# Nanobody substitutions against an MD-2-related lipid-recognition protein

The target is the MD-2-related lipid-recognition domain-containing protein of Strigamia maritima.

Target sequence: MASKTFSFFALAIIAVFIHSGHADLQYTDCGSKTGTLEKVDMIPPCVTEVCTLPSGQNVTIKLTFKSNEVAKSVTAVVHGLIGGLPFPFPLPNPNACQDSGLTCPLQASTEYQYHEELPILSSYPKLAVTIKYELVDENKEDIVCVEIPSQIK

Starting nanobody, numbered sequentially along the chain: QVQLQESGGGLVQPGGSLRLSCAASGDTSNVAYFGWYRQAPGHQRELVAVKLIGLAPIYTESVKGRFTISRDNARKMVYLQMNSLKPEDTAVYYCNALKQIERSDVLTQRHYWGQGTQVTVSS

Folding the sequences together gives this model.
């Protein structure tokens, strides 16, 4: 457990062999169930394995995924995991069916590109945080779930 | 290193109240949060409450509305006010600090724990 935590921590930074020949955004699928996560992008781009989220600014999150279901609605839910505990990071627009690049209902076997602004409020503490970003359907099932190791500075 | 020392545990009847205190000492700089966990015999240690500057506290569901975490930063004290106590609240309560460690522009985190204080809710 400590070795695995050290390996995942140091190796999510060092020892898991992040296989990027150039520092790229690192993410983990945390339980995508009815969709397949294909690509995660951030603006401004992550240039290291731990994304730096600038306090007091917005970052744009982009998720490219294939839906494996017909989804009538899609809600975006964001938490900051601090010490493994989920703190809500609210979005101004949690309705992914509006102004987020999706057209609902989602169709099965269809690729989508989702985008949204994530505010990094100046009141958020400046510390290591894993961004847990979920797109959930009308049944509260995860279409996609992504965790992005980050830090607020 | 952060050192944490709990106090205020004891025996109390159901429906009663206790206030746990946690004194923090040593290098308390860069502590991201303080919290309380508890462990009953034969169970894993579980979250009770966490308070982080700039964010709302988190409580485990079974204590919401009955327990309140608070901090006195000047005195380096963390408190857990426990009201309407139930036999299910019987456990050793541990103060916890999550300290942030920075190396080469990367932030990492380490947990620190106190020795624990026994709370027993029984008639």

All structures here are computer models, and every effect on binding is predicted from them rather than measured.

1. Q: The starting design is the first reference. Its A56 (CDR2) grazes target F87, and T108 (CDR3) has no steady contact. What do A to I at position 56 and T to S at position 108 do?

A: Computed binding stays about level, so the reference stands. I56 still only grazes F87, and S108 finds no partner. Elsewhere, packing on target F87 and F89 grows while some CDR3 contacts lapse, perhaps an even trade.

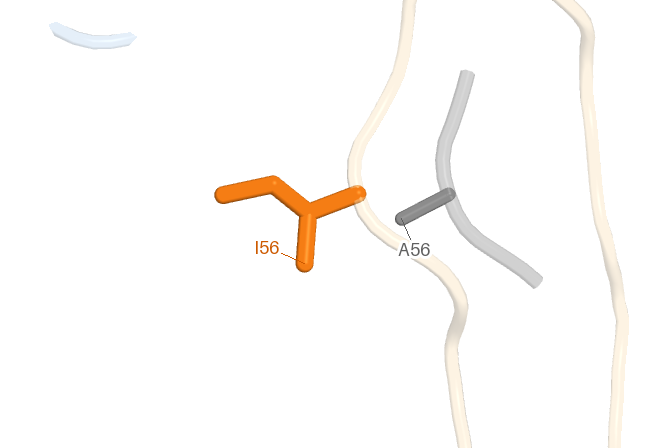
A to I at position 56, with no target residue near enough to draw; close-ups show old side chains in gray, new ones in orange and target residues in blue. Only one of the repeated predictions is pictured each time, with dashes for its possible hydrogen bonds; the text counts only contacts that most of the models share.

2. Q: Binder L98 (CDR3) packs against target I82 and G83. What follows from L to P at position 98?

A: The substitution is predicted to weaken binding greatly and is dropped. No reliable pose emerges. Proline shortens the side chain's reach and constrains the backbone, and either could unsettle the base of CDR3.

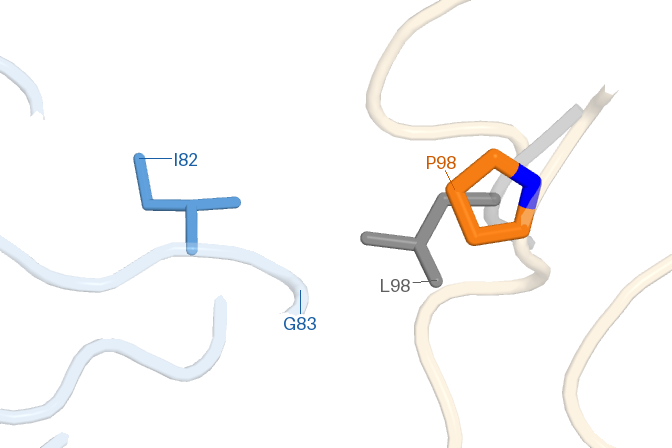
L to P at position 98, overlaid on the earlier pose beside target I82 and G83.

3. Q: Binder L107 (CDR3) lies against target L127, A128, Q151 and K153, with a backbone hydrogen bond to Q151. How does L to G at position 107 fare?

A: The prediction hardly moves, and the reference stays. G107 loses steady contact, but binder S104 now bonds to Q151 and V106 packs on A128. The loop seems able to rearrange and compensate.

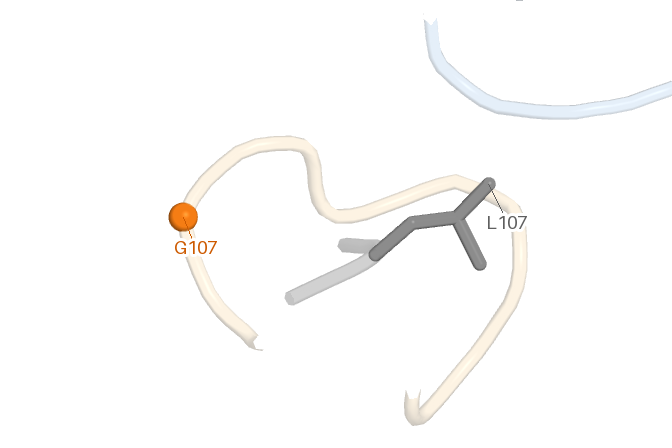
L to G at position 107, with the old binder overlaid on the new pose and no target residue in drawing range.

4. Q: What about L to I at position 98, the binder residue resting on target I82 and G83?

A: Computed binding goes down, and L98 stays. The model cannot place the variant confidently. Isoleucine is just as large but branches nearer the backbone, so shape probably matters here.

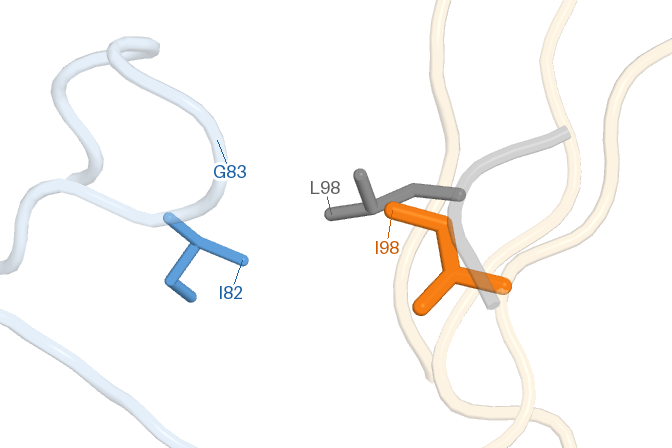
L to I at position 98, with target I82 and G83.

5. Q: Binder G54 (CDR2) brushes target S123. D105 (CDR3) forms backbone hydrogen bonds to Q151 and K153 and a salt bridge with K153. What comes of G to L at position 54 with D to G at position 105?

A: The pair draws roughly level in the prediction and is not kept. L54 packs on S123 and binder A32 on L127, while G105 disengages. Added packing may offset the lost polar contacts.

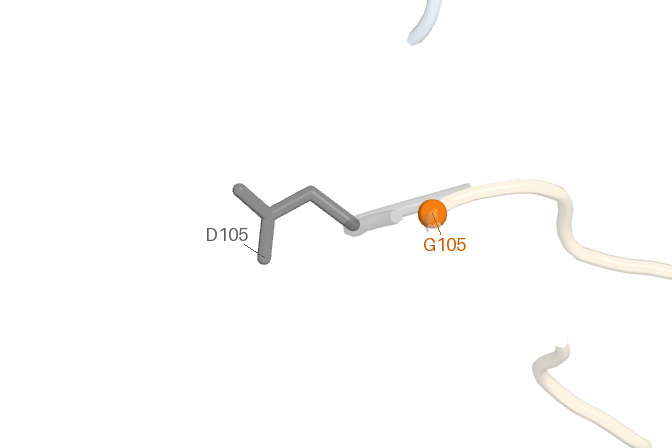
D to G at position 105, with the old binder overlaid on the new pose and no target residue close enough to show.

6. Q: Binder L52 (CDR2) packs on target I82, F87 and P125, and L107 on L127, A128, Q151 and K153. What is the effect of L to W at position 52 with L to R at position 107?

A: The predicted effect is negative, so both are discarded. No dependable pose is found. Tryptophan might crowd the site, or arginine might repel K153, but the two cannot be separated.

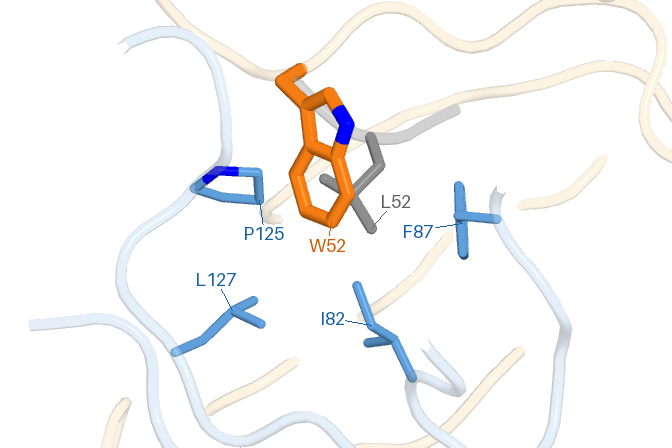
L to W at position 52, among target I82, F87, P125 and L127.

7. Q: Binder L98 touches target I82 and G83, and L107 the patch around A128 and Q151. How does L to I at position 98 do alongside L to F at position 107?

A: The pair comes out behind in the prediction and is set aside. Its pose is uncertain. I98 alone was already disfavored, so this round says little about phenylalanine.

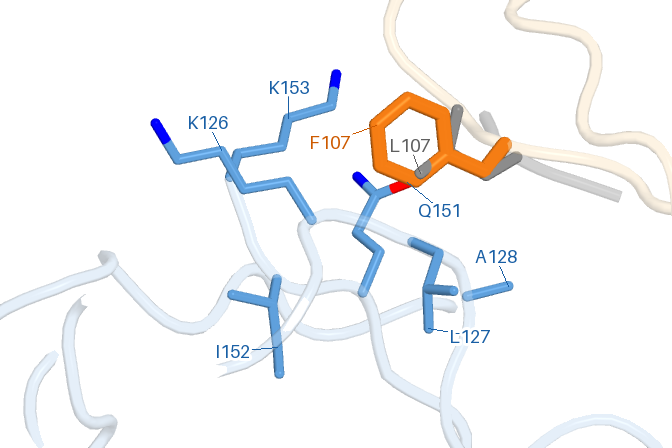
L to F at position 107, near target K126, L127, A128, Q151, I152 and K153.

8. Q: Binder A32 (CDR1) only just reaches target L127. What does A to I at position 32 do?

A: It is predicted to strengthen binding greatly, and this design becomes the reference. I32 packs on L127, and binder H111 gains packing and a hydrogen bond to the G83 backbone. The larger hydrophobic side chain probably fills space that alanine left empty.

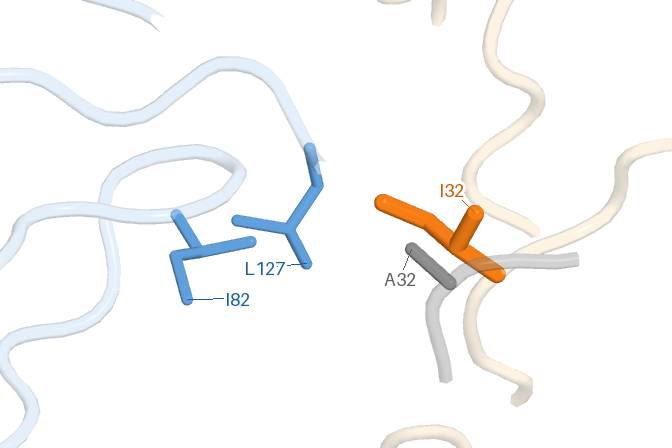
A to I at position 32, beside target I82 and L127.

9. Q: With I32 present, binder L98 still packs on target I82 and G83. How does L to I at position 98 fare in this setting?

A: It is disfavored by the calculation, and the reference holds. I98 loses I82 and barely reaches G83, while binder Q109 and H111 lose their hydrogen bonds to the G83 backbone. Leucine's shape appears to support the neighboring contacts too.

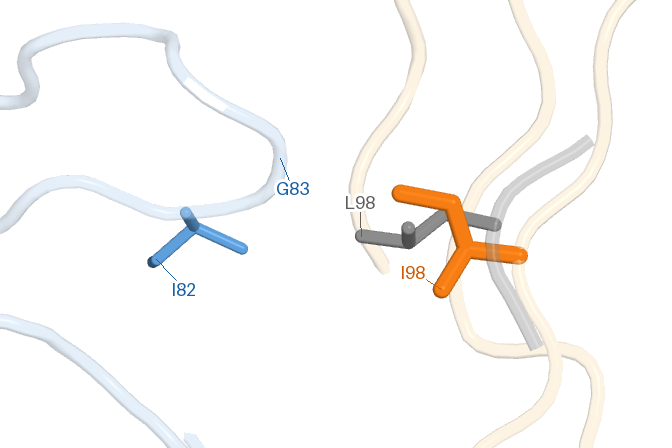
L to I at position 98 in the I32 design, with target I82 and G83.

10. Q: Binder V31 (CDR1) has no steady contact, while L107 packs on target L127, A128, Q151 and K153. What follows from V to I at position 31 with L to Y at position 107?

A: Computed binding goes up, and both enter the reference. Y107 keeps leucine's contacts and adds K126, while I31 stays off the interface. The broad ring lying along lysine side chains is a plausible cause, though neither substitution is tested alone.

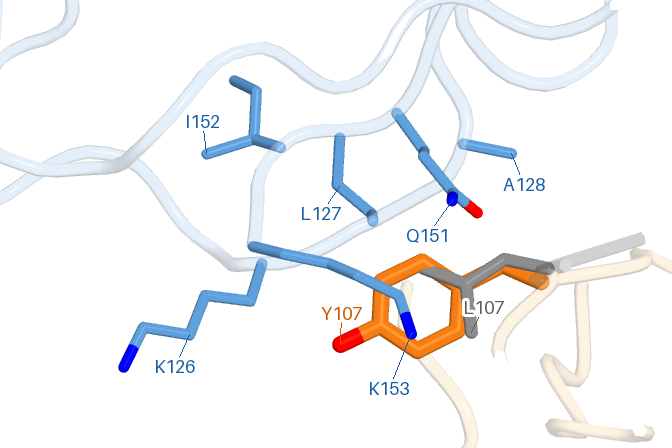
L to Y at position 107, near target K126, L127, A128, Q151, I152 and K153.

11. Q: Binder D105 pairs its charge with target K153 and bonds through its backbone to Q151 and K153. What does D to G at position 105 do by itself?

A: The calculation finds little difference, so D105 remains. Glycine gives up the salt bridge but keeps the backbone bonds, suggesting that this charge pair contributes little.

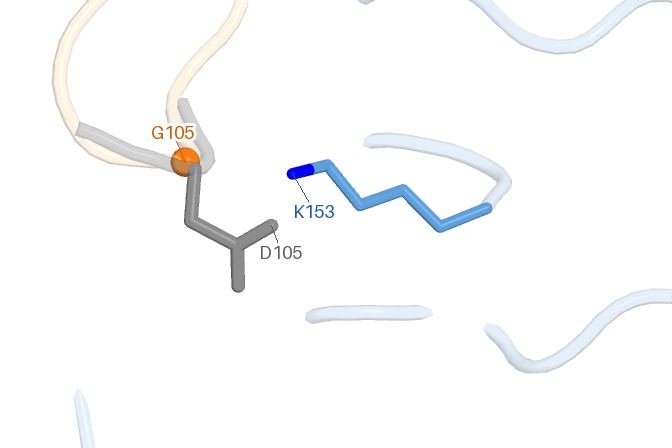
D to G at position 105, beside target K153.

12. Q: Binder E102 (CDR3) and D105 both form salt bridges with target K153. What about E to D at position 102 with D to Y at position 105?

A: Together they are predicted to weaken binding, and neither is kept. The shorter D102 loses contact, and Y105 retains only the backbone bonds. Leaving K153 without an acidic partner could contribute, as could tyrosine's bulk.

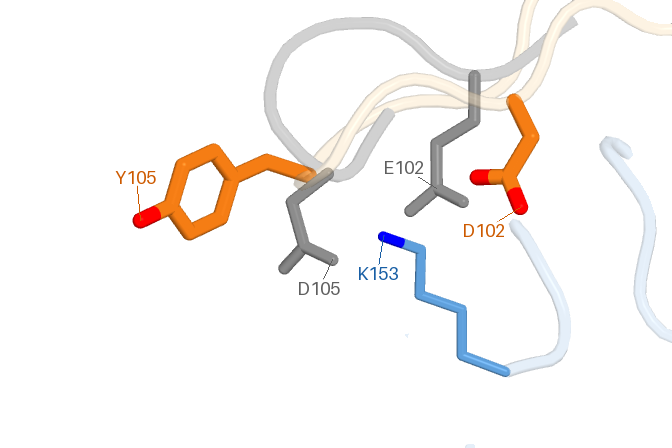
E to D at position 102 and D to Y at position 105, with target K153.

13. Q: Binder Y33 (CDR1) packs on target I82 and L85 and bonds to the G83 backbone. Y107 covers K126 to A128, Q151 and K153. How do Y to T at position 33 and Y to L at position 107 fare?

A: The variant comes out behind in the prediction, leaving the reference unchanged. The small, polar T33 makes no steady contact, and L107 gives up K126. Reduced packing at either site could be responsible.

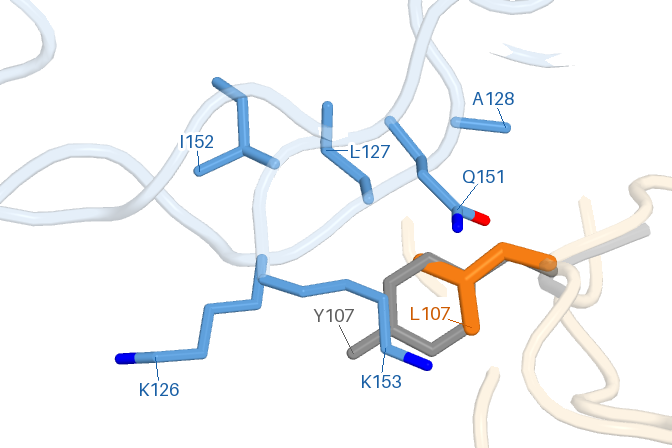
Y to L at position 107, near target K126, L127, A128, Q151, I152 and K153.

14. Q: Binder L55 (CDR2) now just skims target F87, and E102 pairs with K153. What comes of L to F at position 55 with E to D at position 102?

A: Computed binding is about the same, and the pair is not adopted. F55 packs on F87, F89, Y124 and P125, but both salt bridges to K153 vanish. The aromatic contacts may balance that loss.

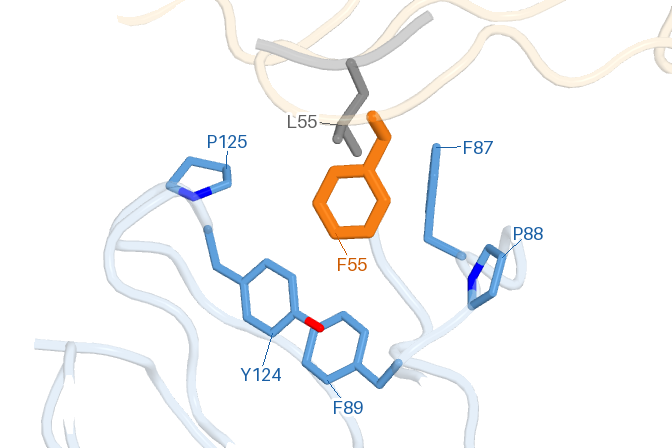
L to F at position 55, among target F87, P88, F89, Y124 and P125.

15. Q: What does L to Y at position 98 do, where the binder's leucine meets target I82 and G83?

A: The predicted effect is strongly negative, so leucine stays. Y98 keeps both contacts and even bonds to the G83 backbone, but binder Q100 loses K126 and L127, and E102 loses K153. The large ring probably displaces the rest of CDR3.

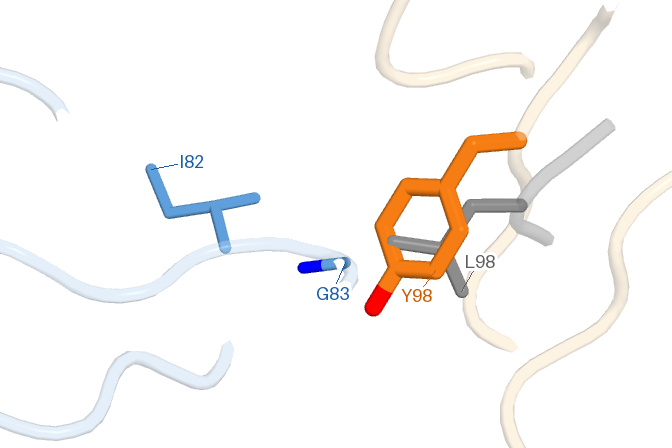
L to Y at position 98, with target I82 and G83.

16. Q: In CDR2, binder L52 packs on target I82 and F87, and I58 on F87. What follows from L to M at position 52 with I to L at position 58?

A: The calculation has no clear preference, and the reference stands. Both new residues keep the same partners, so these sites seem to accept similarly sized hydrophobic side chains.

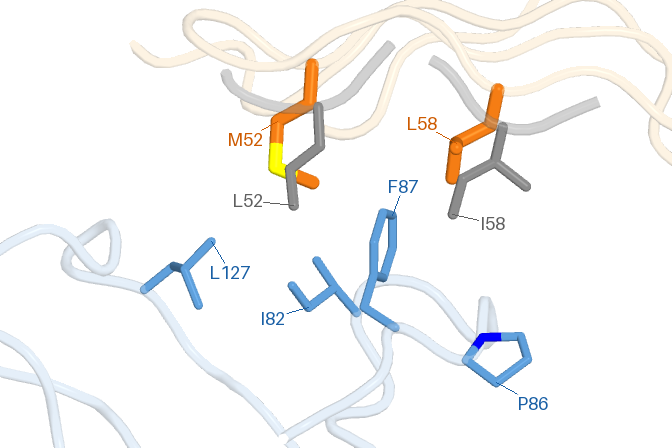
L to M at position 52 and I to L at position 58, with target I82, P86, F87 and L127.

17. Q: Binder V50 (CDR2) rests on target L85. What is the effect of V to D at position 50?

A: Predicted binding barely changes, and V50 is retained. D50 leaves L85 and only grazes F87, while nearby contacts shuffle. A charge beside hydrophobic residues usually carries a cost, and the contacts do not explain why none appears.

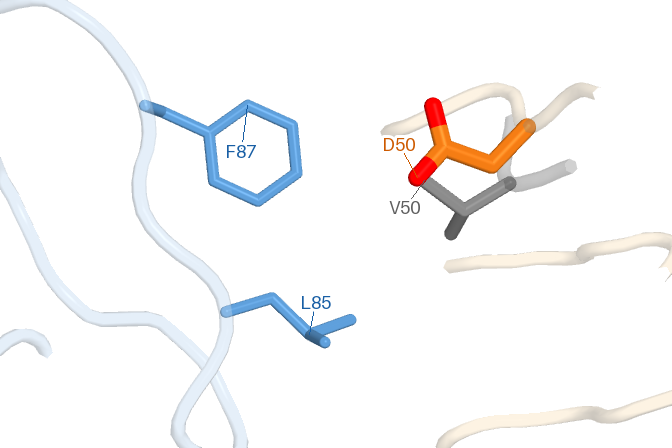
V to D at position 50, beside target L85 and F87.

18. Q: Binder Y33 contacts target I82, G83 and L85, and I58 packs on F87. How do Y to L at position 33 and I to M at position 58 fare?

A: The pair is favored by the calculation and becomes the reference. L33 only brushes L85 and F87, M58 keeps F87, and binder L52 gains packing on L127. The hydrophobic surfaces may settle together better, but the contacts do not clearly explain the gain or assign it to either substitution.

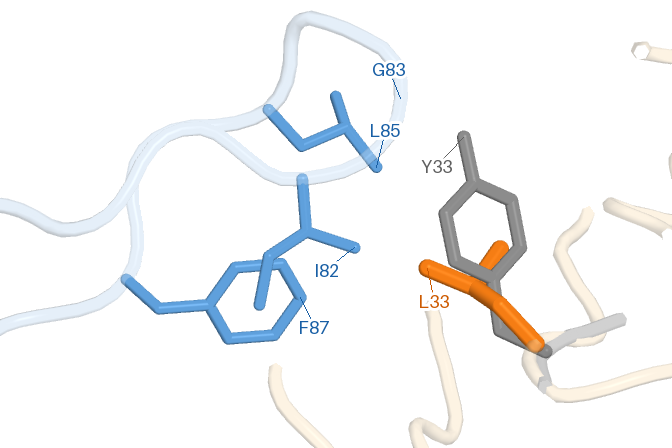
Y to L at position 33, with target I82, G83, L85 and F87.

The design from round 18 is the best overall and comes out far ahead of the start in the prediction, with a confidently modelled interface. It carries I31, I32, L33, M58 and Y107.

Final sequence: QVQLQESGGGLVQPGGSLRLSCAASGDTSNIILFGWYRQAPGHQRELVAVKLIGLAPMYTESVKGRFTISRDNARKMVYLQMNSLKPEDTAVYYCNALKQIERSDVYTQRHYWGQGTQVTVSS

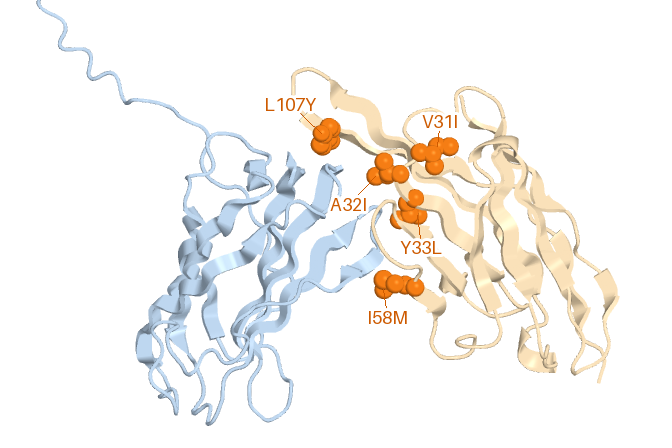
The whole final complex, with the target pale blue, the binder pale orange and the side chains that differ from the start as orange spheres.

Against this target, the predictions favor hydrophobic cover for the strand residues I82, L85, F87 and L127. The clearest gain comes from isoleucine at binder position 32, against L127. Leucine at position 98, against I82 and G83, outperforms every replacement tried. Binder L47 and V50 cover L85, and medium-sized hydrophobic residues at positions 52 and 58 suit F87. Leucine at 33 and tyrosine at 107, the latter reaching K126, each belong to a favored pair.

Binder Q100, D105, Y107, Q109 and H111 supply hydrogen bonds around target G83, K126, A128, Q151 and K153, all involving backbone atoms. E102 and D105 give K153 acidic partners, although the charge at 105 appears dispensable.

The predictions argue against proline, isoleucine or tyrosine at binder position 98, and against the pairs W52 with R107, D102 with Y105, and T33 with L107. They favor filling gaps while preserving the fit of CDR3, since an added contact can cost others nearby.